Engineer: The target is small ribosomal subunit protein bS6 from Candidatus Beckwithbacteria, and the site is a face of its beta sheet, with an edge strand and the neighbouring helix and loop. The binder is a 92-residue minibinder.

Target sequence: MSSYELTLVFREDTKDAQSQAKTLVAGIIKTTKVWGVRDLAYPIMGQKRGNYFHLELELEPNQVAPLDKTIRQNDAILRHLLISQA

Starting binder: NPEDEGIEVRIDDFGTPEDLRLVKKFARRAFRLVKEDPNATVEDVIAVGRRVFRRHPLLRELWEEVVKGDYTREDWPFMALGLQDLIAAVRQ

Co-folded model of the target and the binder:
Amino acid sequence: MSSYELTLVFREDTKDAQSQAKTLVAGIIKTTKVWGVRDLAYPIMGQKRGNYFHLELELEPNQVAPLDKTIRQNDAILRHLLISQA
Amino acid sequence: NPEDEGIEVRIDDFGTPEDLRLVKKFARRAFRLVKEDPNATVEDVIAVGRRVFRRHPLLRELWEEVVKGDYTREDWPFMALGLQDLIAAVRQ
């Protein structure tokens, strides 16, 4: 397993966003930080604010691309950033 | 750049390929800075962006809009995503 950091921006109106963030990850969640609802620089899909989460993860390398694809397909997620140092 | 070797960044596609490349470069360097230097400040993170975007007039200008926000050194992912938002808005 390798270490990853995942930042997610959910639509402000997302129910149980923290639970949804945790459900996306097939691997191990080391930490979850709630950074809160913050203004976006410009509206995204009509949303003026986003709900931000930061997760420290451990994933097998073969779980990274499927996770990234799942995030991109989720209409509740406005933006994401997934970063690792192998 | 050898210092960025082994740091993988995945982020939504946006803007031009060069926009995406430079935002990823900022992310890698900000990540490394904050991870490795406990004394690095938010001003050091801002300086990374100014250096990375120096030769790209649009991104340099948009970076100065991003940095007007109120951030800590741990907020560098927000700064990267904020820049992405501005690029998408300007190019649409």

How do they meet?

Analyst: Every structure and outcome here is computed from a predicted interface, not measured. The binder's first strand pairs with the target's edge strand, with backbone hydrogen bonds from binder Glu8 and Arg10 to target Ser84 and Leu82. The binder's fourth helix lies across the sheet, from target Trp35 to the loop holding Tyr42, while its first helix reaches target Glu5. Each step alters the best design so far, the template.

Engineer: Binder Phe78, in the fourth helix, rests against target Trp35, Arg38 and Tyr52. Which direction does binding move with p.Phe78Ile?

Analyst: Upward, in the prediction, so this becomes the template. Ile78 keeps the same partners, and binder Arg10 gains contact with target Ala65, although binder Asp12 loses its salt bridge to target Arg72. A compact, branched side chain may fit among those large residues more easily than a ring.

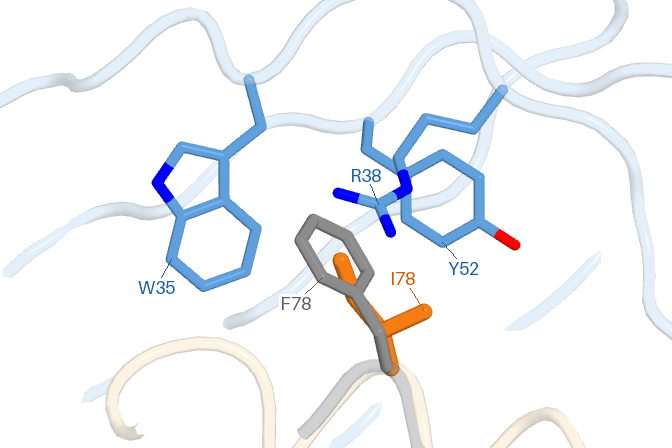
The p.Phe78Ile replacement, with the old side chain gray, the new one orange, and target Trp35, Arg38 and Tyr52 blue. The close-ups each come from a single predicted structure, whose polar contacts are dashed; only those that persist from model to model count as bonds in the text.

Engineer: Binder Glu8 pairs with the backbone of target Ser84. Is p.Glu8Phe a gain, a loss or neutral?

Analyst: A large predicted loss. The binder shifts, Phe8 has no stable partner, and binder Val9 leaves target Ile83. Phenylalanine has the same backbone groups, so its bulky ring presumably disturbs the pairing indirectly.

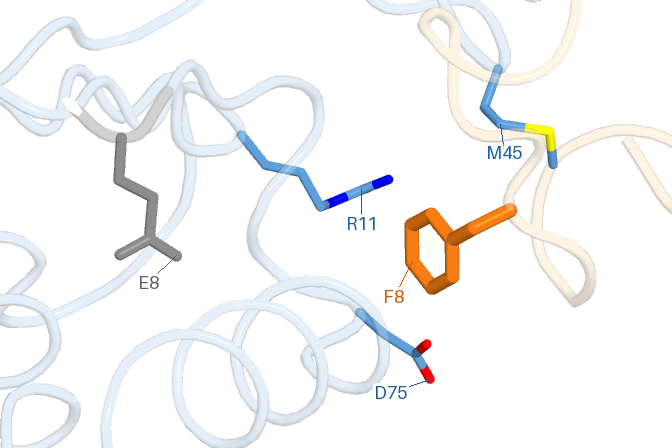
The p.Glu8Phe replacement, with the old binder overlaid on the new pose and target Arg11, Met45 and Asp75 drawn.

Engineer: Binder Phe31, in the first helix, covers target Glu5, Ile83, Ser84 and Gln85. What is the net effect of p.Phe31Ser?

Analyst: A net loss in predicted binding. Ser31 hydrogen-bonds to target Glu5, but the binder moves and its Glu8 loses the backbone pairing with target Ser84. Serine is probably too small and polar to cover target Ile83 and support the adjoining strands.

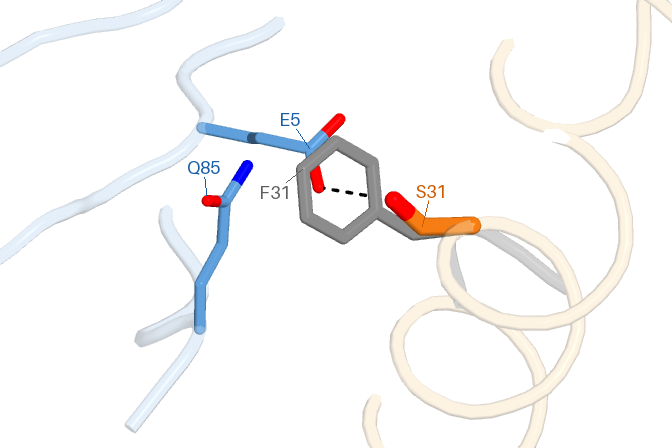
The p.Phe31Ser replacement near target Glu5 and Gln85, with the old binder overlaid on the new pose.

Engineer: Binder Asp13, in a loop, only grazes target Arg72. Does p.Asp13Pro favour or disfavour binding?

Analyst: It does neither in the model, and the template stays. Pro13 grazes the same arginine, while binder Gly6 trades a hydrogen bond with target Ser84 for one with Ala86. The loop appears to tolerate a stiffer residue.

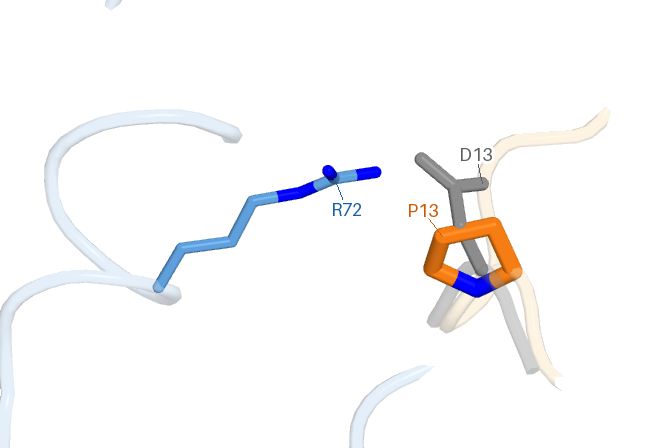
The p.Asp13Pro replacement beside target Arg72.

Engineer: Assuming p.Asp13Ala were built, trimming that same lightly engaged aspartate, would it beat the template?

Analyst: Probably not; they are predicted to be even. Ala13 makes no lasting contact, and binder Asp12 regains its salt bridge to target Arg72 without evident benefit. Position 13 seems to contribute little.

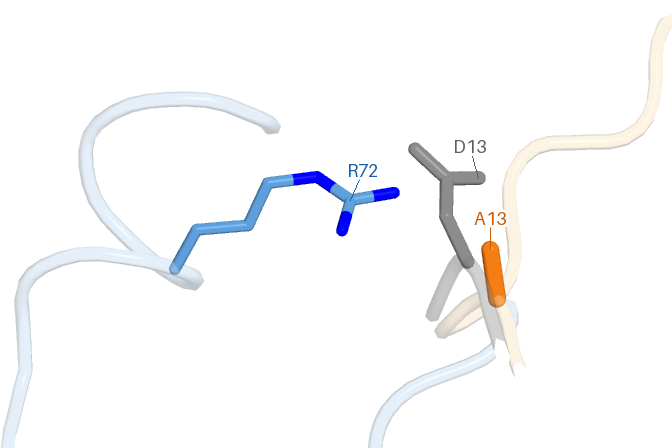
The p.Asp13Ala replacement with target Arg72.

Engineer: Binder Ile11, just past the first strand, touches target Leu81 and hydrogen-bonds through its backbone to target Arg72. Binder Ala89, in the fourth helix, meets target Tyr42. How would p.Ile11Tyr + p.Ala89Leu change the interaction?

Analyst: It is predicted to weaken it greatly. Leu89 still meets Tyr42, but Tyr11 only skims target Leu78, Arg79 and His80. The binder shifts and loses its backbone pairing with target Ser84. A poor fit for tyrosine is plausible, though this step cannot separate the replacements.

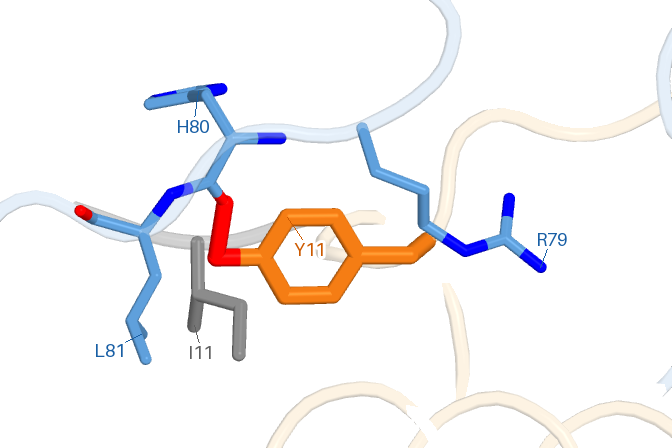
The p.Ile11Tyr replacement near target Arg79, His80 and Leu81, with the old binder overlaid on the new pose.

Engineer: In the fourth helix, binder Leu86 touches target Ala41, and binder Ala89 touches target Tyr42. Which way does binding move with p.Leu86Trp + p.Ala89Gly?

Analyst: Upward, as modelled, and both enter the template. Trp86 spans target Ala41 and Tyr42, Gly89 hardly reaches that tyrosine, and binder Asp85 now lies against it. The broad indole may cover this loop better while glycine makes room, but neither replacement can be credited alone.

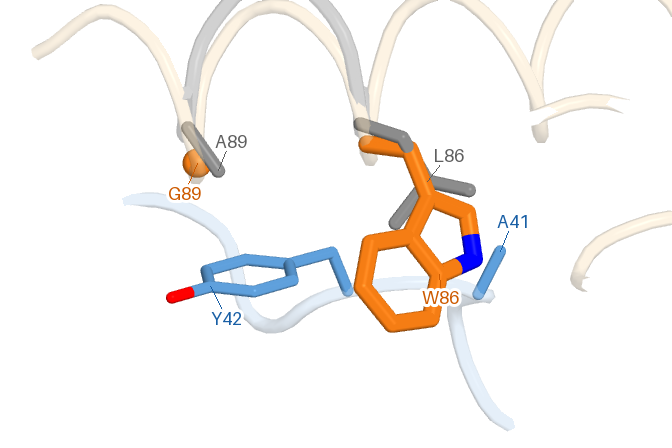
The p.Leu86Trp + p.Ala89Gly replacements beside target Ala41 and Tyr42.

Engineer: Back to binder Ile11, which contacts target Leu81 and Arg72. Would you label p.Ile11His a gain, a loss or neutral?

Analyst: A large loss in computed binding. His11 lies against target Ile44 and Arg79 instead, and binder Glu8 and Arg10 both lose their backbone pairing. Together with the tyrosine variant, this suggests that an aliphatic side chain on target Leu81 holds the strand in place as polar rings cannot.

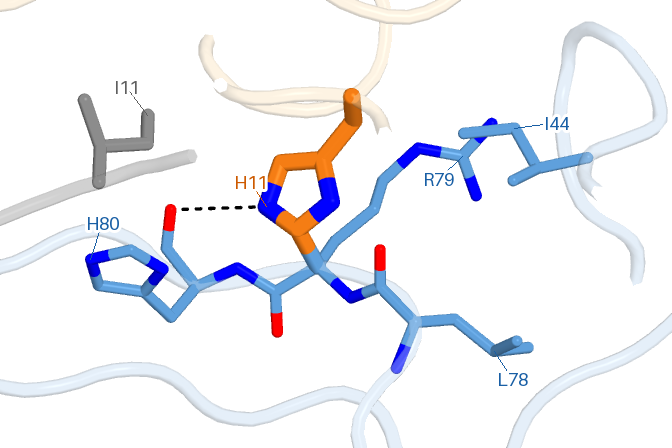
The p.Ile11His replacement near target Ile44, Leu78, Arg79 and His80, with the old binder overlaid on the new pose.

Engineer: Binder Glu74, in the loop before the fourth helix, brushes target Trp35. What is the net effect of p.Glu74Tyr?

Analyst: No net effect is predicted. Tyr74 also just brushes Trp35, so the position is probably too peripheral for the rings to stack.

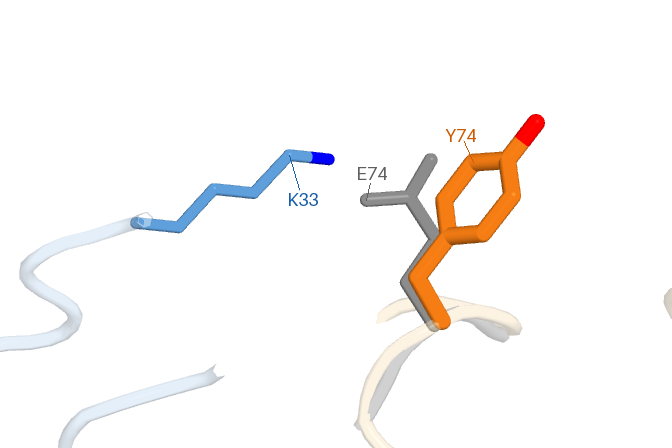
The p.Glu74Tyr replacement with target Lys33.

Engineer: Binder loop residue Tyr71 lightly touches target Arg38, and binder Ile78 sits against target Trp35, Arg38 and Tyr52. Does p.Tyr71Arg + p.Ile78Lys favour binding?

Analyst: It disfavours binding in the prediction. Arg71 finds no regular partner. Lys78 keeps isoleucine's neighbours but brings a positive charge close to target Arg38. Repulsion is a likely cause, although the pair leaves each replacement's share open.

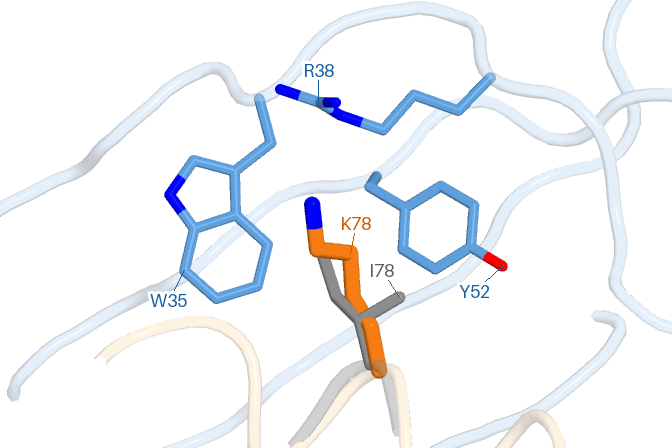
The p.Ile78Lys replacement among target Trp35, Arg38 and Tyr52.

Engineer: Binder Asp75, in the same loop as Glu74, scarcely reaches target Arg38. If p.Asp75Glu were built, would it beat the template?

Analyst: Most likely, yes, by the prediction, and it is carried forward. Glu75 lies against target Trp35 and forms a salt bridge with Arg38. The extra methylene apparently supplies the reach, though either contact could account for the gain.

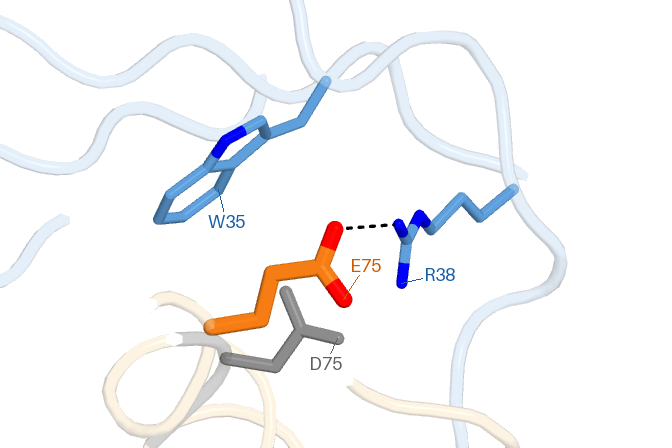
The p.Asp75Glu replacement beside target Trp35 and Arg38.

Engineer: With binder Glu75 now touching both of those target residues, how would p.Glu75Val change the interaction?

Analyst: It likely wouldn't change it, according to the model, so Glu75 stays. Valine keeps the Trp35 contact without the salt bridge, and binder Trp76 loses touch with target Ile83. Contact with Trp35, which glutamate and valine share and aspartate lacks, may therefore matter more than charge.

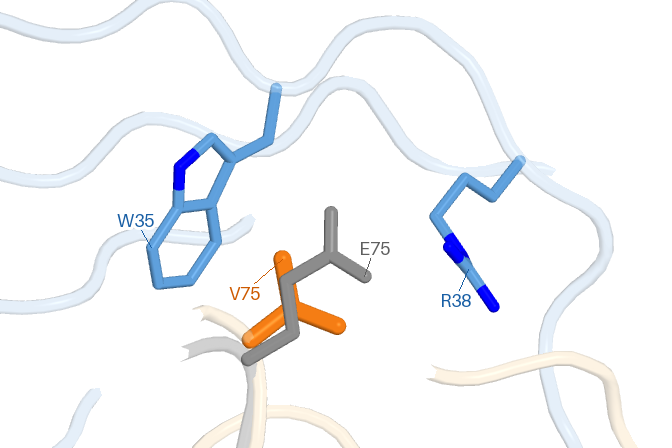
The p.Glu75Val replacement beside target Trp35 and Arg38.

Engineer: Binder Ile78 still nestles against target Trp35, Arg38 and Tyr52. Where does binding go with p.Ile78Lys alone?

Analyst: Downward, as computed. Lys78 touches Trp35 and Tyr52, but its charge sits near Arg38, and binder Glu75 loses its bridge to that arginine. Lysine is thus unfavourable without any change at position 71, probably through repulsion.

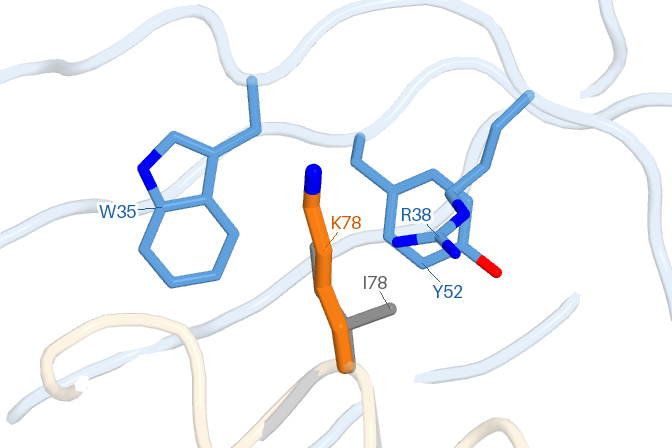
The single p.Ile78Lys replacement among target Trp35, Arg38 and Tyr52.

Engineer: Binder Lys35, in the first helix, forms a salt bridge with target Glu5. Is p.Lys35Arg a gain, a loss or neutral?

Analyst: Neutral for predicted binding. Arg35 gives up the bridge and makes only glancing contact with target Gln85. That ion pair seems dispensable, perhaps because water competes for both charges.

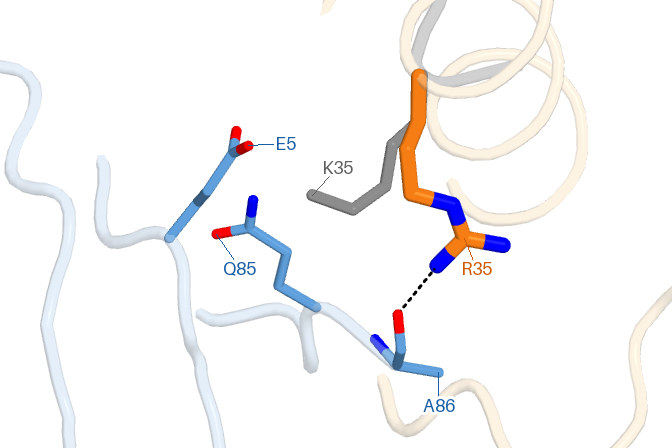
The p.Lys35Arg replacement with target Glu5, Gln85 and Ala86.

Engineer: Binder Phe31 lies over target Glu5, Ile83, Ser84 and Gln85. What is the net effect of altering the template with p.Phe31Leu?

Analyst: No net effect on modelled binding. Leu31 retains only Ile83, while binder Lys35 picks up target Gln85. Since leucine is tolerated and serine is not, nonpolar cover for Ile83 looks like the main requirement.

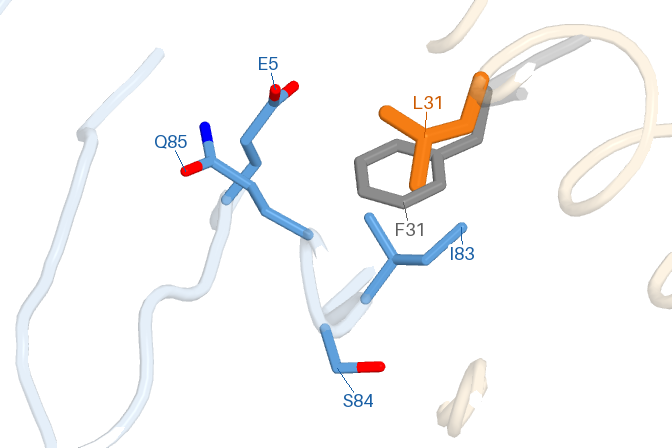
The p.Phe31Leu replacement with target Glu5, Ile83, Ser84 and Gln85.

Engineer: Binder Glu8 pairs with target Ser84, and binder Asp13 sits at the fringe of target Arg72. Does p.Glu8Lys + p.Asp13Glu favour or disfavour binding?

Analyst: It is expected to do neither. Lys8 preserves the backbone bond, Glu13 has no persistent contact, and binder Phe31 slips off target Ser84. Unless the replacements offset each other, position 8 seems to accept a flexible polar side chain of either charge, in contrast to phenylalanine.

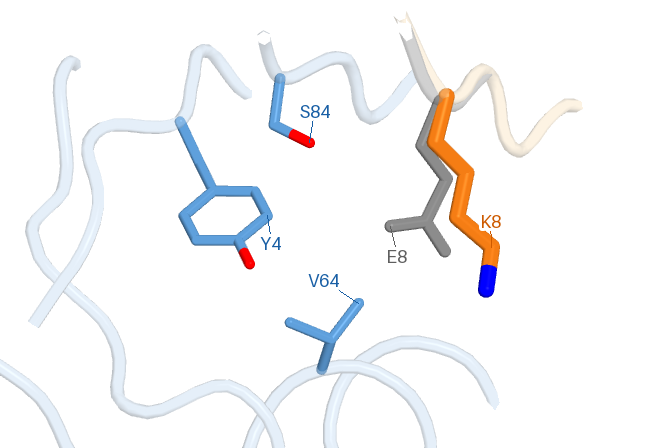
The p.Glu8Lys replacement with target Tyr4, Val64 and Ser84.

Engineer: Binder Arg10 touches target Val64, Ala65, Asp68 and Leu82, with a salt bridge to Asp68 and a backbone bond to Leu82. Assuming p.Arg10Tyr were built, would it outdo the template?

Analyst: Probably not; the prediction puts them level. Tyr10 loses the bridge and the Ala65 contact but keeps the rest, while binder Asp12 leaves target Arg79. Backbone pairing and a sizeable side chain against the target's helix appear sufficient here.

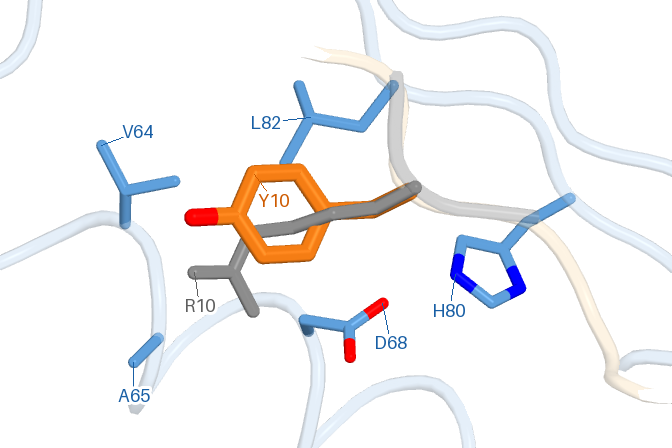
The p.Arg10Tyr replacement with target Val64, Ala65, Asp68, His80 and Leu82.

Engineer: Which design is best overall?

Analyst: The one carrying p.Asp75Glu + p.Phe78Ile + p.Leu86Trp + p.Ala89Gly. Its predicted binding is far better than that of the starting design, and its interface is modelled with confidence. In that structure, binder Trp86 also hydrogen-bonds to the backbone of target Ala41.

Its sequence: NPEDEGIEVRIDDFGTPEDLRLVKKFARRAFRLVKEDPNATVEDVIAVGRRVFRRHPLLRELWEEVVKGDYTREEWPIMALGLQDWIAGVRQ

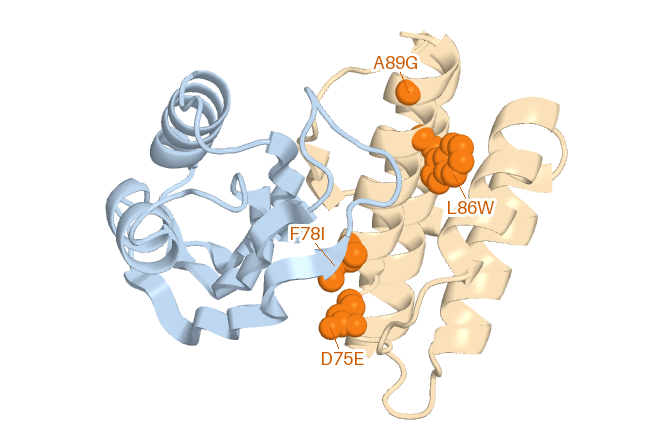
The whole final complex, with the target pale blue, the binder pale orange and the side chains that differ from the start as orange spheres.

Engineer: What does this target want from a binder?

Analyst: The predictions favour a strand paired to target Leu82 and Ser84 through binder positions 10 and 8, with nonpolar support on either side: isoleucine at 11 against target Leu81, and phenylalanine or leucine at 31 over target Ile83. Every large predicted loss comes with disruption of that pairing.

Across the sheet, they favour a compact hydrophobic residue at binder position 78 and a side chain at 75 that reaches target Trp35, as glutamate and valine do. At the target's Ala41 and Tyr42 loop, they favour tryptophan at binder position 86 together with glycine at 89. Binder positions 13 and 74 look permissive, and the salt bridges from 10, 35 and 75 each appear replaceable.

They argue against phenylalanine at binder position 8, polar rings at 11, a small polar residue at 31, and a positive charge at 78 beside target Arg38.